The target was a bacterial DNA-deoxyinosine glycosylase.

Target sequence: MSTVTGFPPIANRHAIILILGSMPSIKSLQEQQYYAHPRNSFWPILTTLLAGKTDLDYEQRKSLLLENRIALWDVLNTCQRKGSLDSSIRNETTIVNDFNTFFKDYSGIEAVYFNGALAQQEYRKQVLPKLDKKFASIEHQRLPSTSPAMASLTREQKLRQWEVILEYL

Starting nanobody, numbered sequentially along the chain: QVQLQESGGGLVQPGGSLRLSCAASGSSISDYVNGWYRQVPGKERELVATITFLGRTKFADSARGRFTISRGNAKNTVYLQMNNLKPEDTAVYYCWSVTASPGFRRTWGQGTQVTVSS

In silico complex, binder last:
């Protein structure tokens, strides 16, 4: 049993949208990079939509998000995991990030996009009930998970659905 | 595989307008994310505009408010309307197309020259 801690957000004061996953994968933790697994379609999708190319390194990817007024984070701050299996995150000891402080610090955010169902579920269960009413106007929408484990949609179908992030940008 | 051909470039005075066309063949542009890059002499290529499957758009800060991007699916063509042109807009303009299958492969056109000078 080991404690896993998520990453700090990638954000600046100009952010208009927030993209939330649930927790970094094992590969992401090993590389210390959001969505580091080579088969995860997050970066190919984002870089295509925002830059029209996919051959960007991680620092360029982070800069691309910030330049396009996108913040990136996860819902969970810490959790307990049995062994090293990515699918073994246990909810009984999860701690969510402090979104009241986050939205106060990044007050321009108008919309949240969840990368997958788990992120949306944890946010609804553990964040929304404690969220200050002054943040009630922030819109929320779930997008298909970019994880290769989410196989019910093709990468093309995911790309087509993810284009909605451009609505606020 | 899609093939792209730009046209509509030329010489124009500051404050003028040009409409660039990117004619596609071999595939429908409706299956791609499309856009424009430009290359100012001596500099790296930079994004100008993106248009998505449902017509959502993104513009570089230098183009916002002056340029619009559209597509005509019946003519299989992507357009860049450039208004209020400035000397800084002088560049070779390239259209591009990307689809997720296979592997988010990008296709470029050959480029068309836009020159803005008095």
């Amino acid at each position: 049993m080991s404690t896993v801690t998520g990453f700090p957000p990638i954000a600046n004061r100009h952010a208009i949208i927030l993209i939330l996953g649930s927790m970094p994968s094992i590969k992401s933790l090993q590389e210390q990079q959001y969505y580091a697994h080579p088969r995860n379609s997050f970066w190919p999708i984002l870089t295509t939509l925002l830059a029209g190319k996919t051959d960007l390194d991680y620092e360029q990817r982070k800069s691309l998000l910030l330049e396009n007024r996108i913040a990136l984070w996860d819902v969970l701050n810490t959790c307990q995991r049995k062994g090293s299996l990515d699918s073994s995150i246990r909810n009984e000891t999860t701690i969510v990030n402090d979104f009241n402080t986050f939205f106060k610090d990044y007050s321009g955010i108008e919309a949240v996009y969840f990368n997958g169902a788990l992120a949306q579920q944890e946010y609804r269960k553990q964040v929304l009930p404690k969220l200050d009413k002054k943040f009630a106007s922030i819109e929320h929408q779930r997008l298909p998970s970019t994880s290769p484990a989410m196989a019910s949609l093709t990468r093309e179908q995911k790309l087509r659905q993810w284009e909605v992030i451009l609505e606020y940008l | 595989q899609v093939q792209l051909q730009e046209s509509g470039g030329g010489l124009v005075q500051p404050g003028g307008s040009l409409r660039l066309s990117c004619a596609a063949s071999g595939s429908s542009i409706s299956d791609y994310v499309n856009g424009w890059y430009r290359q100012v002499p001596g500099k790296e290529r930079e994004l100008v505009a993106t248009i998505t499957f449902l017509g959502r758009t993104k513009f570089a800060d230098s183009a916002r408010g002056r340029f619009t991007i559209s597509r005509g699916n019946a003519k299989n063509t992507v357009y860049l309307q450039m208004n209020n042109l400035k000397p800084e807009d002088t560049a070779v303009y390239y259209c591009w197309s990307v689809t997720a299958s296979p592997g988010f492969r990008r296709t470029w056109g050959q480029g068309t020259q836009v020159t803005v000078s008095s």

All structures and changes in binding described here were predicted by computation, and none was measured.

## Candidate 1: S30I/L54P

S30I/L54P made the nanobody a far poorer predicted binder than the starting design. Originally, S30 in CDR1 grazed target R160, while L54 in CDR2 lay against target E163 and hydrogen-bonded to it through the backbone. The variant could not be placed reliably. Proline lacks an amide hydrogen and may have broken that bond, although neither change was tested alone.

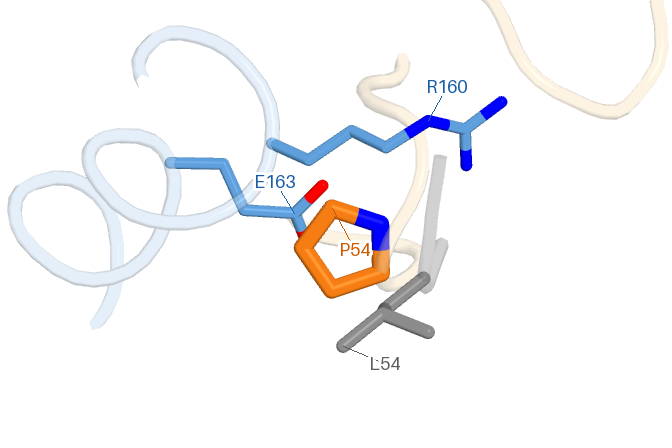
L54P overlaid on the earlier pose, with the old side chain in gray, the new one in orange and target R160 and E163 in blue. Here and below, any dashes link polar atoms that lie close in one sampled model; the discussion ignores those that don't recur across predictions.

## Candidate 2: S101R

The CDR3 change S101R underperformed the starting design by a wide margin in silico. The serine had only brushed target E156. An arginine might seem suited to that acidic neighbour, but no dependable complex emerged, and the contacts did not explain the loss.

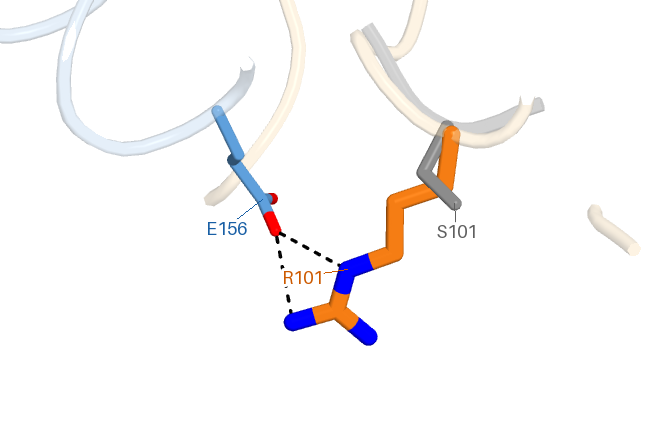
S101R beside target E156.

## Candidate 3: D31R/V98I

With D31R/V98I, predicted binding fell far below that of the start. D31 in CDR1 had formed a salt bridge with target R160, and V98 in CDR3 had rested on target T48. The new binding mode was uncertain, but the charge reversal plausibly replaced attraction to target R160 with repulsion.

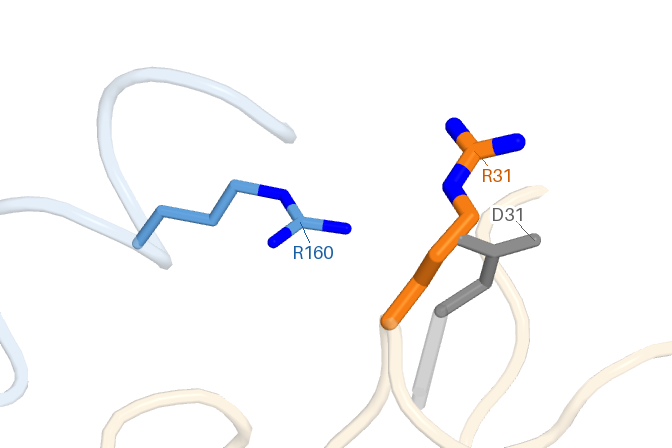
D31R near target R160, superimposed on the earlier pose.

## Candidate 4: T52R/K58R

The CDR2 pair T52R/K58R greatly underperformed the start in silico. T52 had been hydrogen-bonded to target E163, while K58 lay against target L50 and hydrogen-bonded to target N68. No convincing pose was found. Arginine may have been too long for the threonine's place, though the two effects could not be separated.

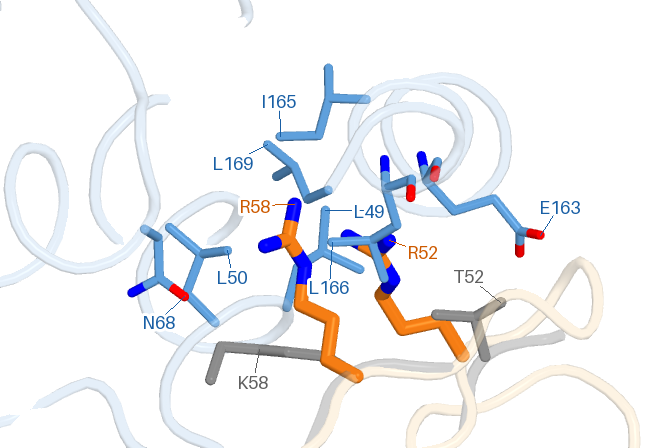
T52R/K58R on the earlier pose, among target residues including L50, N68, E163 and L166.

## Candidate 5: A100R/F104L

A100R/F104L, in CDR3, gave a much poorer predicted binder than the start. A100 had touched target R155 and E156, and F104 had nestled among target P44, I45, T54, R155 and L159. The variant's placement was unresolved; either crowding by the arginine or loss of the broad aromatic ring could have been responsible.

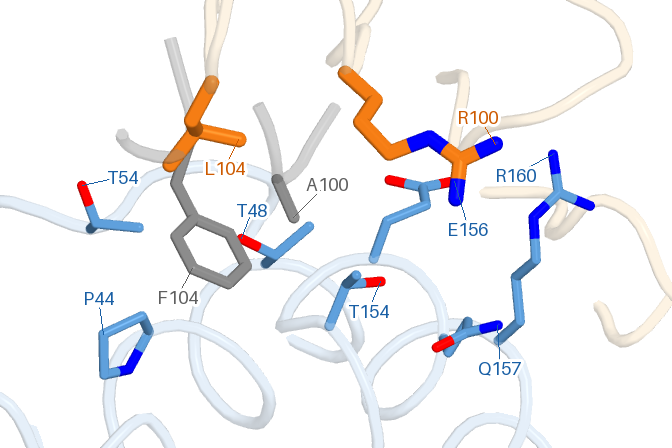
A100R/F104L on the earlier pose, with target residues including P44, T54, E156 and R160.

## Candidate 6: T99K

In silico, T99K fell far short of the starting design. This CDR3 threonine had made only marginal contact with target E156, and the lysine variant had no trustworthy pose. As at binder position 101, a positive charge near that glutamate did not help, for reasons the contacts left unclear.

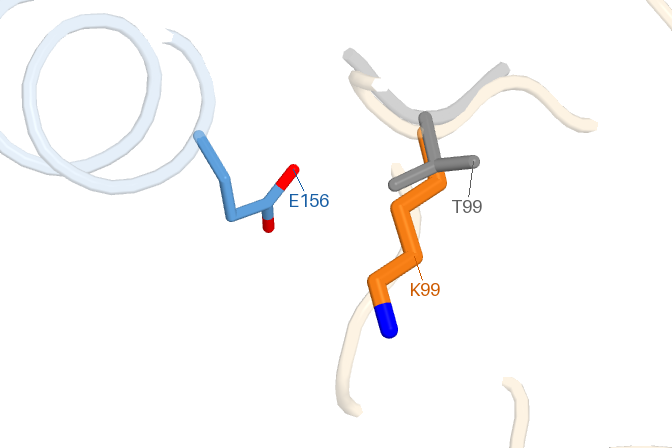
T99K overlaid on the earlier pose near target E156.

## Candidate 7: V98I

On its own, V98I outperformed the starting design in silico. Isoleucine kept the valine's contact with target T48 and also reached target G52, against which the binder's framework residue Y37 now settled. The extra methyl group probably filled a small space where the target helix gives way to a loop. This result also pointed to D31R as the likely liability in candidate 3. V98I was carried forward.

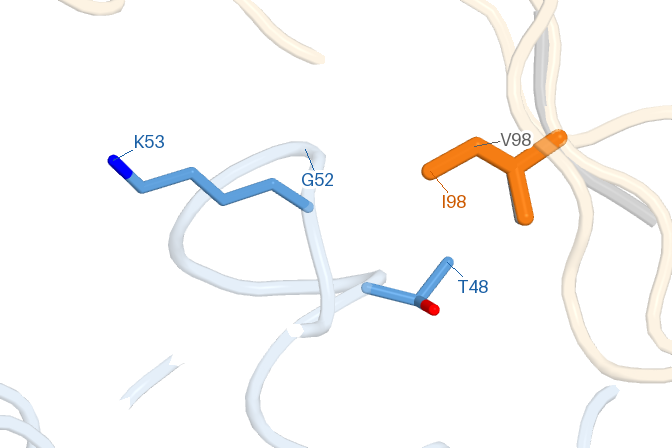
V98I with target T48, G52 and K53.

## Candidate 8: S30R

Adding S30R left predicted binding about level with the best design so far. Where serine had skimmed target R160, the arginine residue made a backbone hydrogen bond to it. Such a bond does not require a long, charged side chain, which may explain the lack of benefit. The change was not kept.

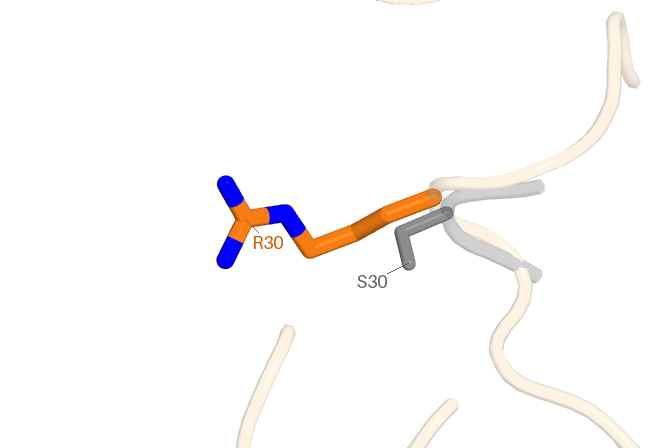
S30R, with no target residue near enough to be drawn.

## Candidate 9: S30P/F53Y

S30P/F53Y was a poorer predicted binder than the V98I design. F53 in CDR2 had lain across target L159 and R160, with a backbone hydrogen bond to target E163; tyrosine retained only the R160 contact. P30 made no lasting contact, and binder F104 lost target T54. The added hydroxyl may have suited this partly nonpolar surface badly, or proline may have distorted CDR1.

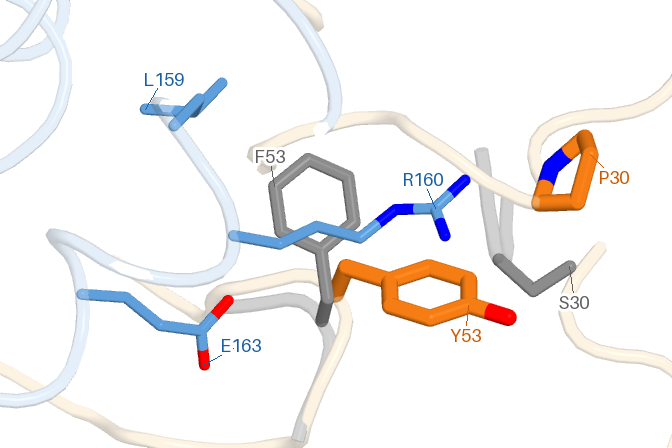
S30P/F53Y with target L159, R160 and E163.

## Candidate 10: F53L/A100V

The combination F53L/A100V underperformed the best design so far in silico. L53 preserved the phenylalanine's contacts, V100 added target L159, and binder T52, L54 and P102 gained interactions. However, the salt bridge from D31 to target R160 disappeared, and binder V33 and F104 both lost target L159. The new interactions apparently did not make up for those displaced.

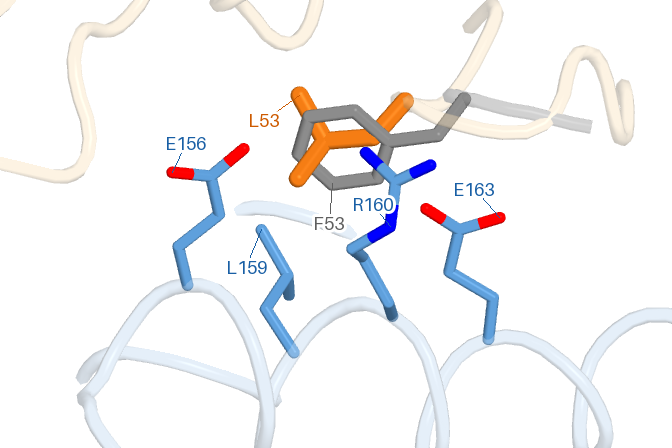
F53L among target E156, L159, R160 and E163.

## Candidate 11: S30V/I98F

Predicted binding dropped steeply when S30V/I98F was introduced into the V98I design. I98 had fitted against target T48 and G52, whereas S30 scarcely reached target R160. No reliable complex was obtained. An oversized ring at position 98 seemed the likelier cause, but a contribution from S30V could not be excluded.

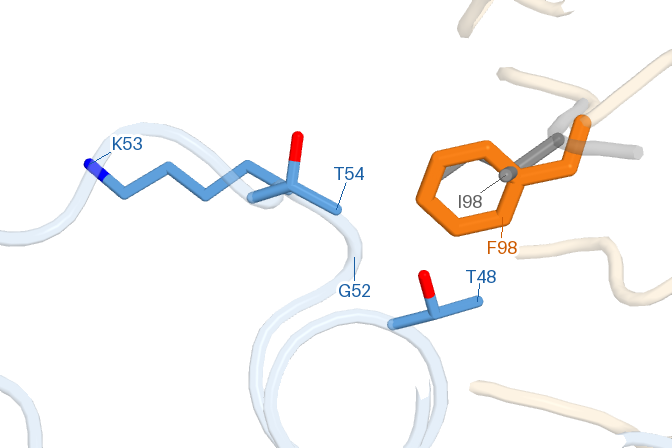
I98F superimposed on the earlier pose beside target T48, G52, K53 and T54.

## Candidate 12: R56Y

R56Y, in CDR2, roughly matched the best design so far in silico. Arginine had formed a salt bridge with target E163 and stretched along target E163, V164 and L166. Tyrosine gave up the bridge but covered the same residues and target E167, so ring packing may have offset the lost charge pair. R56 was retained.

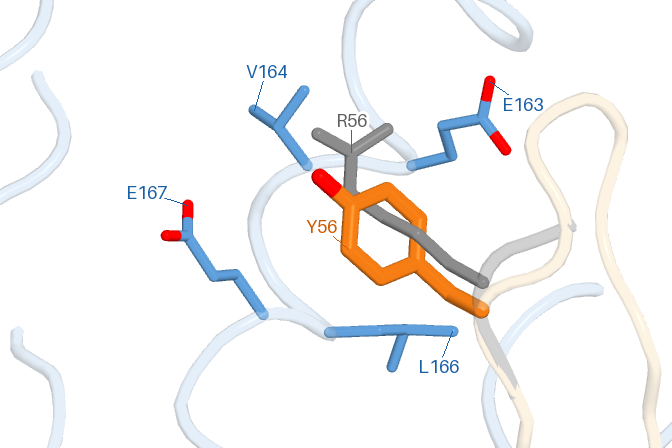
R56Y against target E163, V164, L166 and E167.

## Candidate 13: F53L/I98V

F53L/I98V produced a far poorer predicted binder than the best design so far. The nanobody shifted, leaving L53 against only target E163 and V98 in faint contact with target L166. Binder D31 lost its salt bridge, and Y37 lost its hold on target A51 and G52. Shrinking two hydrophobic side chains at once probably loosened the whole arrangement.

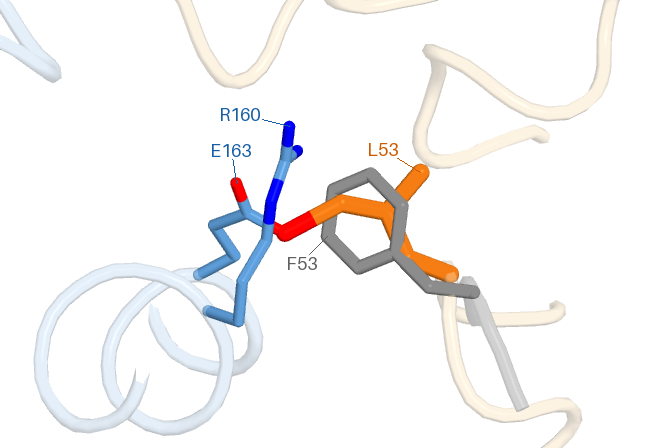
F53L with target R160 and E163, the old binder superimposed on the new pose.

## Candidate 14: L54S/K58H

The CDR2 pair L54S/K58H gave a better predicted binder than the V98I design. S54 kept the backbone hydrogen bond to target E163 and replaced leucine's packing with a side-chain hydrogen bond, a natural match of hydroxyl to carboxylate. H58 preserved lysine's contacts with target L50 and L166 and its hydrogen bond to target N68, while also resting against that asparagine.

Nearby, binder T50 gained packing against target L49 and a hydrogen bond to its backbone, although binder R56 no longer lay against target E163, nor F104 against target L159. Neither change could be credited alone, and both were carried forward with V98I.

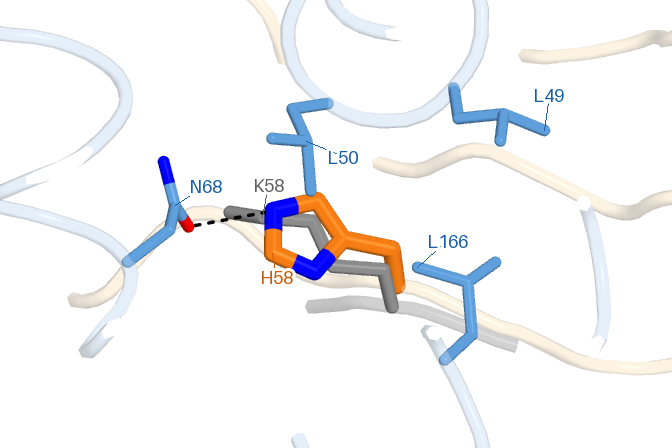
K58H among target L49, L50, N68 and L166.

## Candidate 15: I98N

Against the new best design so far, I98N underperformed severely in silico. Isoleucine had supplied a nonpolar surface to target T48 and G52, and the asparagine variant could not be positioned with confidence. Since the two residues are broadly similar in size, the cost probably came from placing a polar amide at a site favoring hydrocarbon.

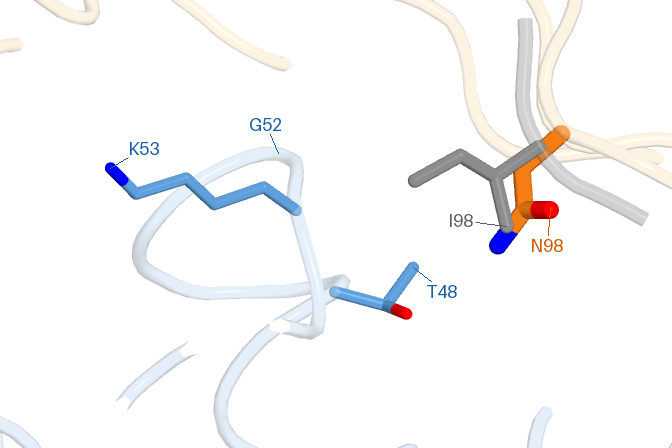
I98N overlaid on the earlier pose with target T48, G52 and K53.

## Candidate 16: F104L

F104L alone was a much poorer predicted binder than the best design so far. Leucine still touched target P44, T54 and R155 but no longer reached I45. Binder S30 and S54 lost backbone hydrogen bonds and A100 lost target R155, despite added packing by binder Y37 and R56. The aromatic ring thus appeared to steady the wider interface, and its removal may also have harmed candidate 5.

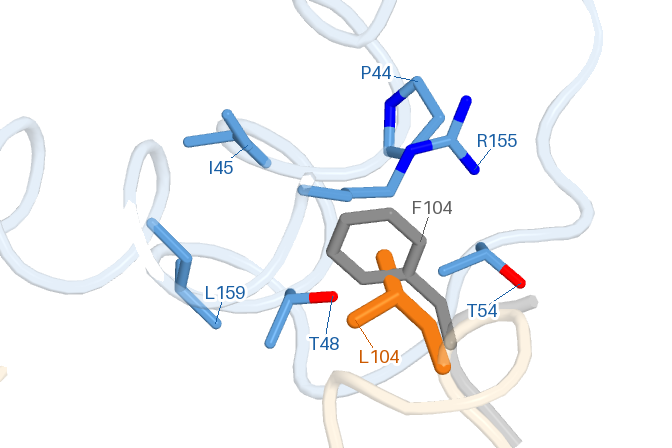
F104L among target P44, I45, T48, T54, R155 and L159.

## The final design and the target's preferences

The best design overall was L54S/K58H/V98I, a far better predicted binder than the starting nanobody, with a confidently modelled interface.

Final sequence: QVQLQESGGGLVQPGGSLRLSCAASGSSISDYVNGWYRQVPGKERELVATITFSGRTHFADSARGRFTISRGNAKNTVYLQMNNLKPEDTAVYYCWSITASPGFRRTWGQGTQVTVSS

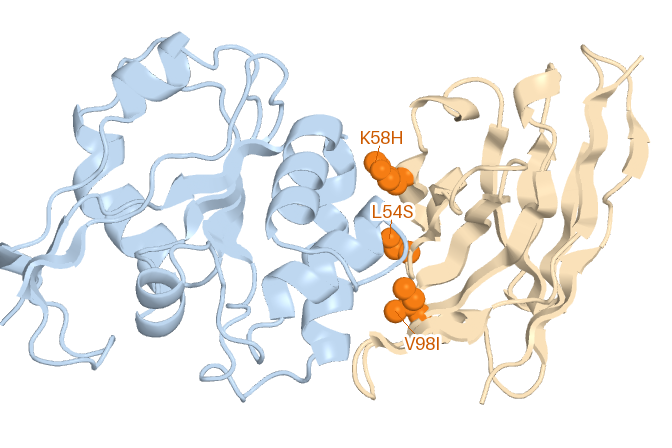
The final complex, with the target in pale blue, the binder in pale orange and the L54S/K58H/V98I side chains as orange spheres.

In CDR3, the predictions favored closely fitted hydrophobic side chains: isoleucine at 98 against target T48 and G52, and phenylalanine at 104 reaching target P44 and I45. In CDR2, they favored hydrogen bonds to target E163 from T52, S54 and the backbone, with F53 covering target L159 and R160. Histidine at 58, tested only together with S54, suited the patch around target L50 and N68. The best design also kept acidic D31 opposite target R160 and framework Y37 hydrogen-bonded to the backbone of target A51.

Binder position 30 tolerated arginine and position 56 tyrosine, without gain. The predictions argued against basic residues at 99 and 101, asparagine at 98 and leucine at 104. On the weaker evidence of paired changes, they also disfavored arginine at 31, 52 or 100, proline at 54, an aromatic ring at 98 and replacement of F53.